# Nanobody substitutions against a Bacillota HMA domain

An asparagine near the end of a target helix, just ahead of a proline-containing loop, marks the site examined here. The target is an HMA domain-containing protein from Bacillota, and the binder is a 118-residue nanobody. All structures and binding outcomes are in silico predictions, not measurements.

Target sequence: MGCCSSKREGHTAAAGAGDGVVTTQVRAAGMSCQHCVMAIKKSVGNLPGVKDVNVDLATGLVTVAHSATGPDREAIRGAIREAGYEPED

Starting nanobody: QVQLQESGGGLVQPGGSLRLSCIASGRISSISNMGWFRQVPGKERTFVSGIRWDSGGAYYVNSVKGRFTISRDRAKNTVYLQMNSLKPEDTAVYYCAAWSYGSPPIYWGQGTQVTVSS

Predicted starting complex, target first:
């Protein structure tokens, strides 16, 4: 065990300055079934640079892994609206 | 396989407007979205706005929402970007792009320069 340590900025890679994948979370209202989950996954996954989409039906939380040069929170909110659901945050 | 040709860039003053066009040709049946990216020298090309080809549903990054409007004309295989209230920070080469569901952009245009300066 050496004395090397990795210094991190006070943030995760959610808004990366490099080439990394970031995670963005948006809550969506109006989800009540698995069809809602699939619709959001399809709509958000169609954005450029999206790597993965997880939708928690119980909480309405949509978690998106995406490239830093692709969509931002507003574009993801737009895709949720296109799927028929209202983003809350 | 798919060819994209941009036009409409130029020099404008802050607060001005430009309309970009992009005509798609070739085998476009496999693409599901078209849109625009922009690039400042020394930086990576970044997403600006996209539109779903079949539904016309549009989406924007925060920095352009309310100022830029993307639209498409399916009969002409053309996508447009109306850019209003332009700011110096919008200065970039704008690239038309096309992609399929769940993939990074596959096809690119040659780029068109937009310069916003007083």
């Amino acid at each position: 065990m050496g004395c090397c340590s990795s210094k991190r900025e006070g943030h995760t890679a959610a808004a990366g300055a490099g080439d990394g994948v970031v995670t963005t979370q948006v809550r969506a209202a109006g989800m009540s079934c698995q069809h809602c989950v699939m619709a959001i996954k399809k709509s958000v996954g169609n954005l450029p640079g999206v790597k993965d989409v997880n939708v928690d039906l119980a909480t309405g939380l949509v978690t998106v892994a995406h490239s830093a040069t692709g969509p931002d929170r507003e574009a993801i909110r737009g895709a949720i609206r296109e799927a028929g659901y209202e983003p809350e945050d | 396989q798919v060819q994209l040709q941009e036009s409409g860039g130029g020099l404008v003053q802050p607060g001005g407007s430009l309309r970009l066009s992009c005509i798609a040709s070739g085998r476009i049946s496999s693409i599901s979205n078209m849109g625009w990216f922009r690039q400042v020298p020394g930086k990576e090309r970044t997403f600006v706005s996209g539109i779903r080809w079949d539904s016309g549903g549009a989406y924007y990054v925060n920095s352009v929402k309310g100022r830029f409007t993307i639209s498409r004309d399916r009969a002409k295989n053309t996508v447009y970007l109306q850019m209003n209230s332009l700011k110096p920070e919008d200065t970039a080469v704008y690239y038309c792009a096309a992609w399929s569901y769940g993939s990074p952009p596959i096809y690119w245009g040659q780029g068109t320069q937009v310069t916003v300066s007083s």

Numbering is sequential along each chain and follows no antibody scheme.

In the starting design, that asparagine, N46, hydrogen-bonds with binder S32 and N33 in CDR1 and, through its backbone, with W99 in CDR3. CDR2 meets target S43 and L47, while the framework covers P48 and the stretch from T69 to A75. Each variant is built on the current lead, initially this starting design.

## 1. G57A/Y101L

Benchmarked against the current lead, G57A/Y101L ranks far lower for predicted binding. Binder G57 in CDR2 originally grazes target E82, and Y101 in CDR3 rests against K42 and N46. The variant has no reliable bound position. Either the added methyl group or the loss of the aromatic ring could be responsible.

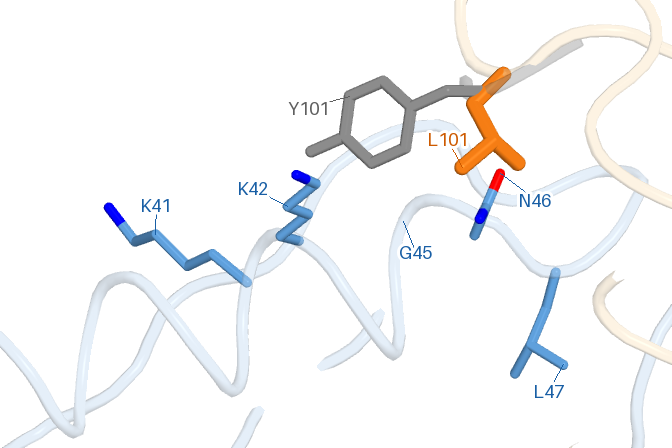
Y101L laid onto the lead's pose near target K42, G45 and N46, with the old side chain gray, the new one orange and target residues blue. Throughout, dashed lines are the polar contacts of just the one model drawn; a bond that most other predictions lack is treated as absent in the text.

## 2. R52H

With R52H, predicted affinity falls steeply. The CDR2 arginine lies against target S43 and hydrogen-bonds to its side chain and backbone, whereas the histidine variant cannot be placed with confidence. Histidine is shorter and mostly neutral, so this single substitution suggests that arginine's reach, charge or hydrogen-bond donors matter here.

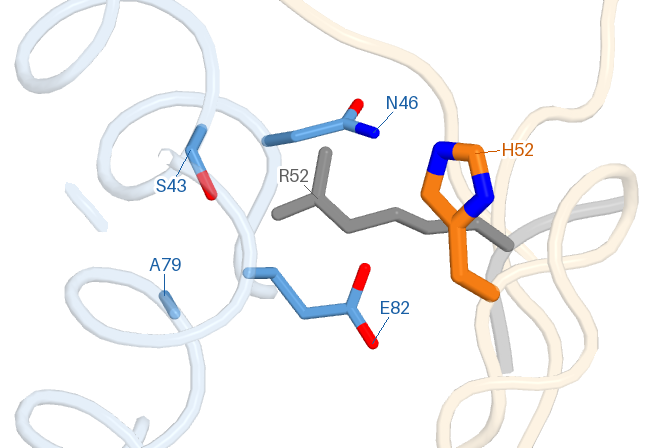
R52H with target S43, N46, A79 and E82.

## 3. G57K/Y59D

Incorporating G57K/Y59D is expected to reduce affinity sharply. In the lead's CDR2, G57 skims target E82 and Y59 leans on L47. Lysine might in principle pair with E82, but no dependable complex emerges. Aspartate is a poor partner for a leucine, which could explain the loss, as could crowding at position 57.

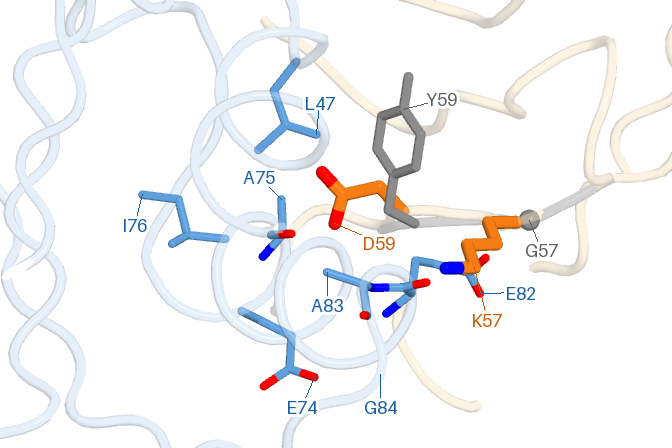
G57K/Y59D laid onto the lead's pose near target L47, A75 and E82.

## 4. G57K/Y101D

Introduced into the current lead, G57K/Y101D produces a large loss in predicted binding. Both new charges look complementary, since binder position 57 lies near target E82 and Y101 contacts K42 as well as N46. Yet the binding mode becomes uncertain. Exposed charge pairs may offer too little to offset the loss of a glycine and a ring.

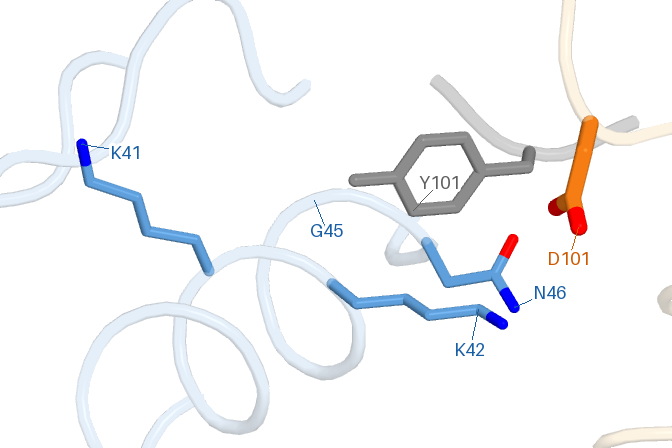
Y101D laid onto the lead's pose near target K41, K42 and N46.

## 5. W99I/Y101Q

Against the current lead, W99I/Y101Q ranks far lower for modelled binding. Binder W99 normally hydrogen-bonds to the backbone of target N46 and covers P48, while Y101 meets K42 and N46. Removing both CDR3 aromatics leaves no credible pose. Isoleucine cannot donate the indole's hydrogen bond, though its effect is not separable from glutamine's.

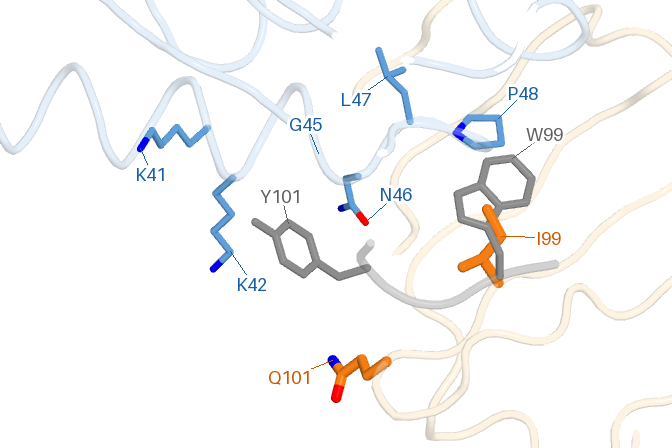
W99I/Y101Q laid onto the lead's pose near target K42, N46 and P48.

## 6. Y59S/Y101M

When the binder carries Y59S/Y101M, its computed affinity drops heavily. The substitutions remove the rings that contact target L47 and the K42/N46 pair, respectively, and the complex is no longer well defined. Serine is probably too small to cover L47, and flexible methionine may be a poor stand-in for a ring.

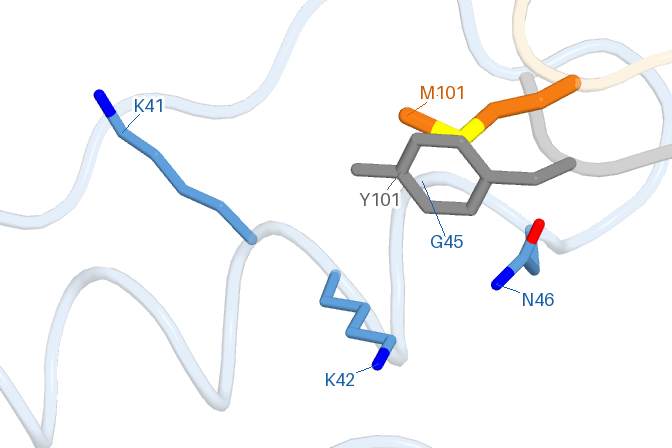
Y101M with target K41, K42, G45 and N46.

## 7. W99L

Incorporating W99L alone is predicted to reduce affinity greatly, and no trustworthy pose remains. Leucine is hydrophobic but offers neither a donor for the target N46 backbone nor a flat face for P48. Tryptophan seems suited to doing both jobs, an inference that also fits the isoleucine in variant 5.

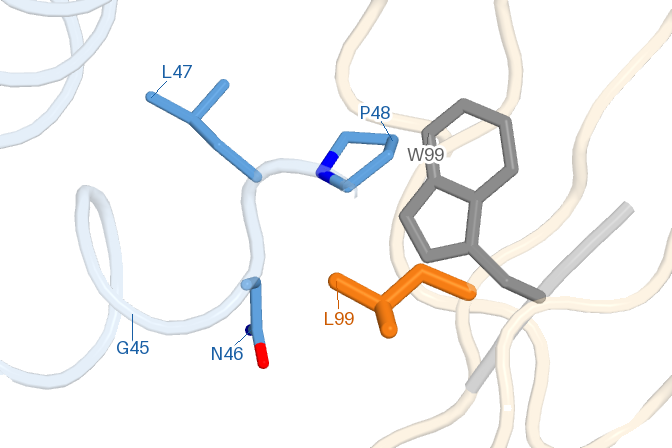
W99L with target N46, L47 and P48.

## 8. Y101F/G102Y

In the current lead, Y101F/G102Y produces essentially no net change in predicted binding. Binder F101 keeps the contacts with target K42 and N46 and adds G45, suggesting that the tyrosine hydroxyl is dispensable. G102 lightly brushes G45, N46 and V50, while Y102 finds no consistent partner. The starting design remains the lead.

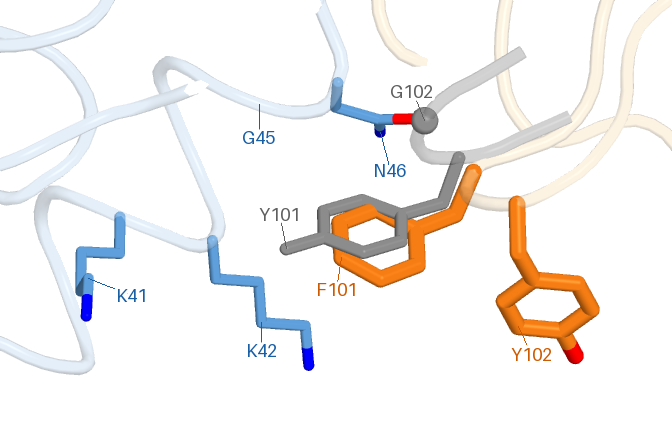
Y101F/G102Y with target K41, K42, G45 and N46.

## 9. Y101P/G102H

Compared with the current lead, Y101P/G102H ranks higher for predicted binding. Binder P101 retains contact with target N46 but gives up K42, and H102 only skims G45 and V50. Elsewhere, binder R52 loses its hydrogen bond to the S43 backbone, and N62 no longer rests against E74.

These contacts do not explain the gain, although proline in place of tyrosine and histidine in place of glycine might stiffen CDR3 in a useful shape. Both substitutions are carried forward.

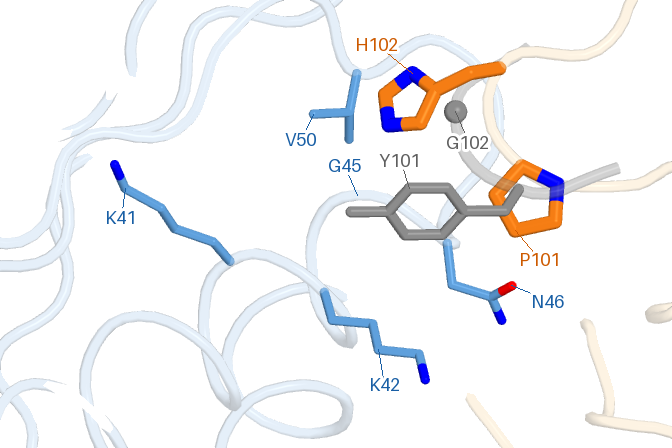
Y101P/G102H with target K42, G45, N46 and V50.

## 10. I106S

With I106S in CDR3, modelled affinity rises. The isoleucine makes only glancing contact with target P48, and the serine has no steady partner, so the benefit is probably indirect. Binder H102 gains a backbone-to-backbone hydrogen bond with G45, R52 settles against N46, and N62 recovers its contact with E74, while P101 loosens from N46. A smaller, polar residue may let the loop seat differently. This variant becomes the lead.

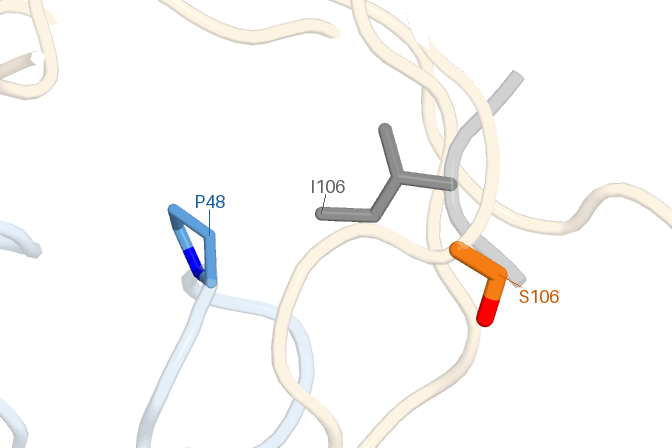
I106S with target P48.

## 11. N33V/G57L

Incorporating N33V/G57L is expected to weaken binding severely. Binder N33 lies against target N46 and hydrogen-bonds to it, a pairing valine's side chain cannot make. Leucine adds hydrophobic bulk where G57 just reaches acidic E82. The variant cannot be positioned reliably, and either change could be the cause.

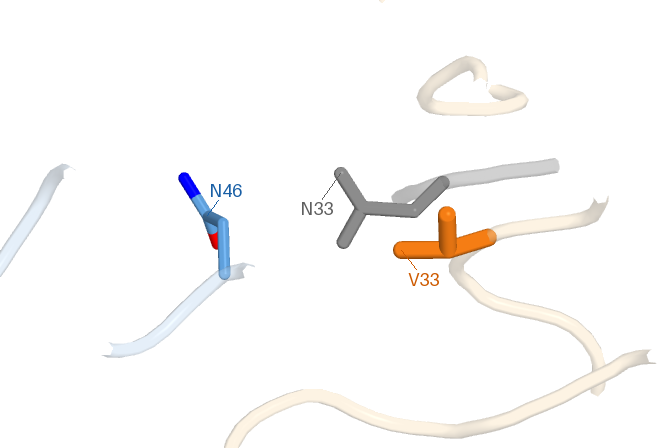
N33V with target N46.

## 12. P101S/S103M

Introduced into the lead's CDR3, P101S/S103M produces a large predicted loss in binding. Where P101 grazes target G45 and N46, serine forms a hydrogen bond to N46, but binder N33 loses its own bond to that residue. M103 gives up the backbone-to-backbone hydrogen bond that S103 makes with G49 and merely brushes P48 and G49. The new bond apparently cannot compensate for those lost, or perhaps for a more flexible loop.

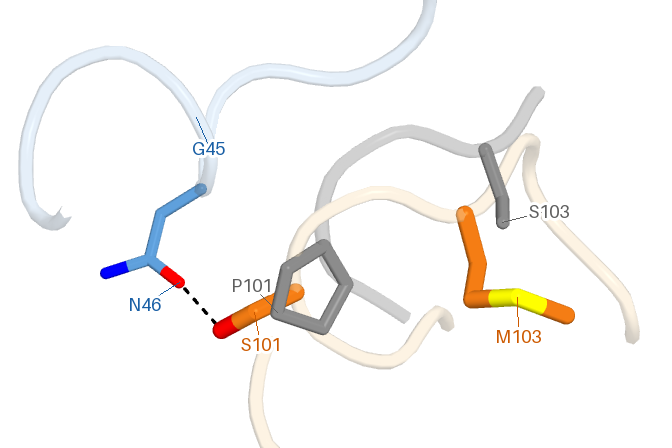
P101S/S103M with target G45 and N46.

## 13. N33H/Y59F

Benchmarked against the current lead, N33H/Y59F ranks far lower for computed binding and yields no convincing complex. Histidine can form hydrogen bonds, but its ring may not fit where binder N33 meets target N46. Phenylalanine keeps the ring with which Y59 now contacts L47, G78 and A79, but drops the hydroxyl. Even these conservative changes are not tolerated together.

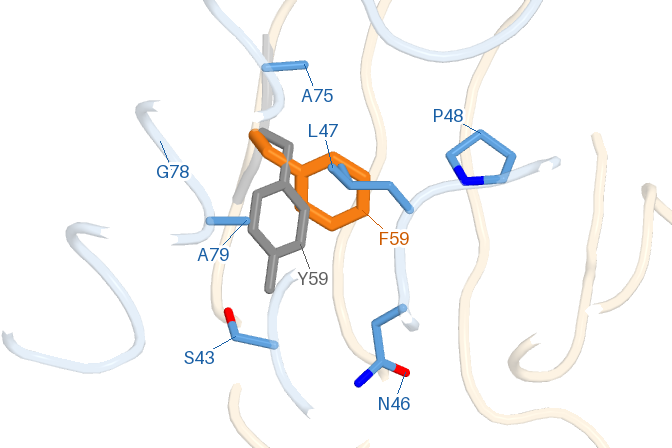
Y59F laid onto the lead's pose near target S43, L47, G78 and A79.

## 14. S55L

With S55L in CDR2, predicted affinity holds about steady. Serine has only marginal contact with target E82, and leucine makes no lasting contact at all. The position seems peripheral, with little for a hydrophobic side chain to bury. The substitution is not kept.

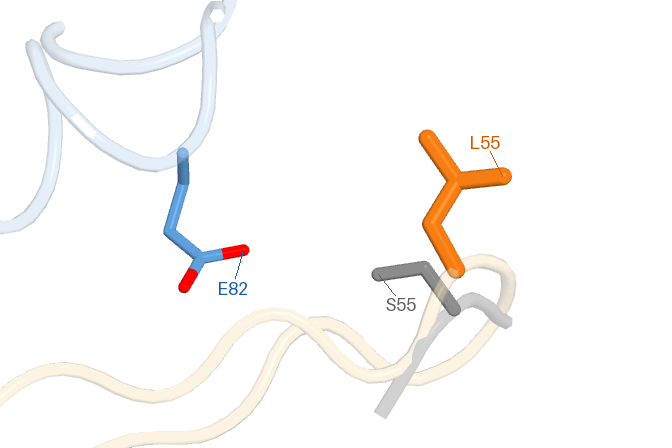
S55L with target E82.

## 15. N33P/S103T

Incorporating N33P/S103T is predicted to cut affinity sharply, and the pose becomes unreliable. Proline removes the binder amide that pairs with target N46 and constrains the CDR1 backbone. Threonine could in principle retain the main-chain bond from position 103 to G49, but its branching may disturb the loop. Their contributions remain unresolved.

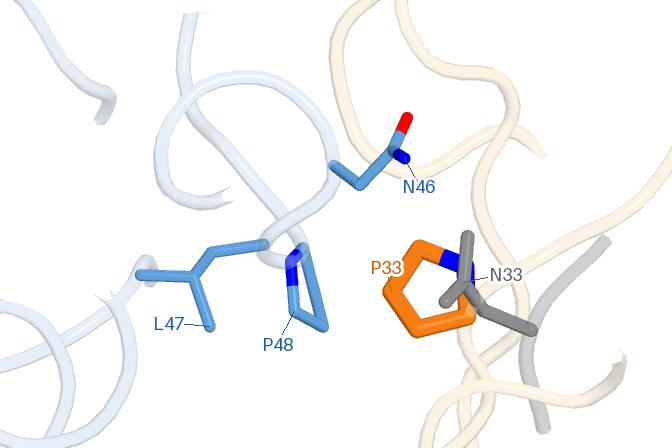
N33P with target N46, L47 and P48.

## 16. S55N/H102L

Introduced into the current lead, S55N/H102L produces a gain in predicted binding. Binder N55, like the serine before it, only grazes target E82. L102 preserves the backbone hydrogen bond and contact with G45 and now also nestles against V50, while P101 regains its contact with N46.

Leucine's hydrophobic fit with valine is the likelier explanation, though no variant isolates it. Both substitutions are carried forward.

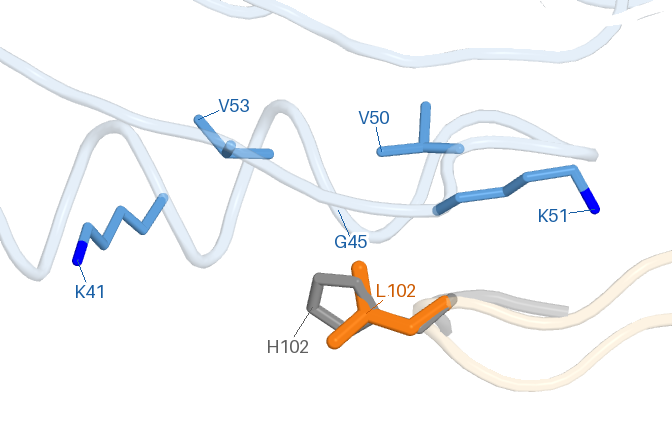
H102L with target K41, G45, V50 and K51.

## 17. R52L/P104R

Relative to the current lead, R52L/P104R ranks far lower for modelled binding, with no well-defined pose. Binder R52 now lies against target N46 and forms a salt bridge with E82, despite the like charge of nearby K42. Leucine would relieve that repulsion but forfeit the salt bridge. P104 has little contact with G49, although replacing it could loosen CDR3.

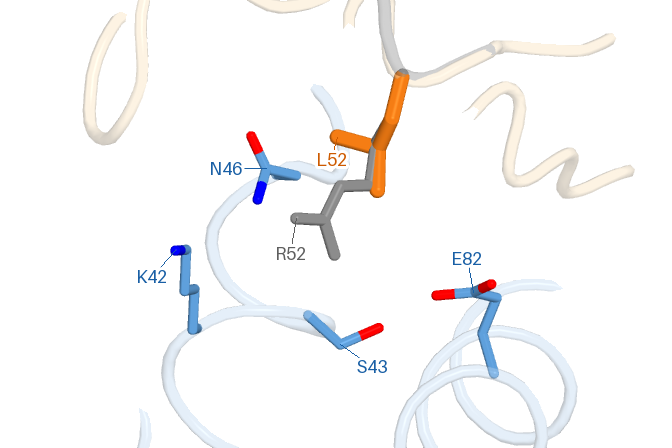
R52L laid onto the lead's pose near target K42, S43, N46 and E82.

## 18. R52L/L102R

When R52L/L102R is introduced, computed affinity falls steeply and the binding mode is again uncertain. The binder loses its salt-bridge partner for target E82 and puts a charge where L102 contacts G45 and V50. Either could be costly, but the losses with both histidine and leucine at position 52 point to a need for arginine there.

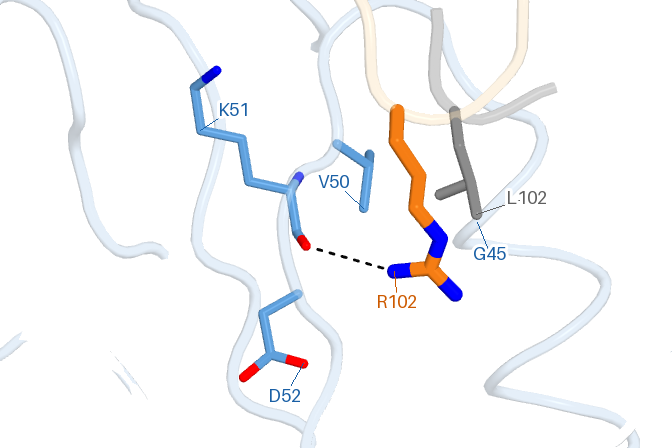
L102R with target G45, V50, K51 and D52.

## 19. N33D/S103A

Incorporating N33D/S103A is expected to reduce affinity greatly, leaving no dependable complex. In the lead, binder N33 hydrogen-bonds to both the side chain and backbone of target N46. Aspartate has a similar shape but adds charge and lacks the amide donor. Alanine need not break the backbone bond from position 103 to G49, so N33D is the more plausible cause, though it is untested alone.

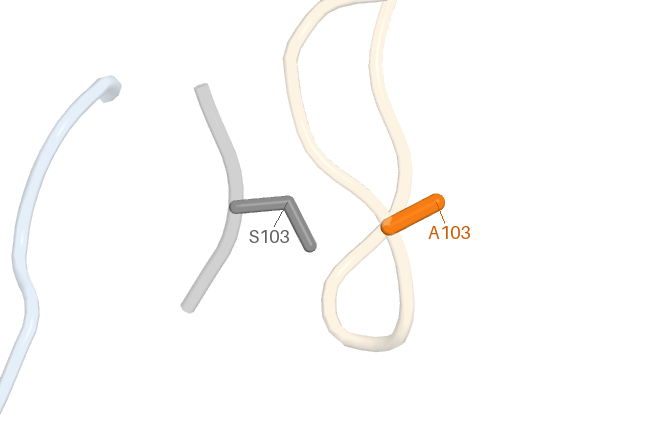
S103A laid onto the lead's pose, with no target residue close enough to be drawn.

## The resulting design and what the predictions favor

Variant 16 is the best design overall. It differs from the start by S55N/Y101P/G102L/I106S, ranks far higher for predicted binding and has a confidently modelled interface.

Final nanobody: QVQLQESGGGLVQPGGSLRLSCIASGRISSISNMGWFRQVPGKERTFVSGIRWDNGGAYYVNSVKGRFTISRDRAKNTVYLQMNSLKPEDTAVYYCAAWSPLSPPSYWGQGTQVTVSS

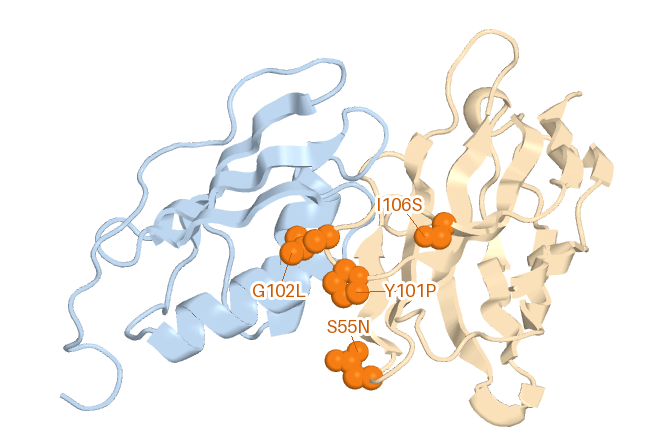
The final complex, with the target pale blue, the binder pale orange and side chains that differ from the start shown as orange spheres.

The predictions favor a binder that surrounds target N46 with well-placed hydrogen-bond donors and covers the neighboring L47, P48 and V50. Single substitutions give the clearest support to binder W99, which bonds to the N46 backbone and covers L47 and P48, and to R52, whose long, positive side chain contacts N46 and pairs with E82. Paired substitutions suggest keeping an amide at 33 for N46 and tyrosine at 59, which in the final design hydrogen-bonds to S43 and contacts L47, G78, A79 and E82.

In CDR3, the favored arrangement is proline at 101, leucine at 102 against target V50, and a small polar residue at 106, with the backbones of 102 and 103 bonded to G45 and G49. The framework supplies the rest, untested by substitution: binder F37 and F47 cover P48, E44 and T46 meet T69, and the backbones of F47, Y60 and N62 bond to T69, A75 and D72.

The predictions argue against replacing binder W99 or R52 with smaller residues, or adding a charge merely because an opposite one is nearby. Every variant that alters N33, G57, Y59 or S103 also fares much worse, though always alongside a second change. Position 55 appears more tolerant.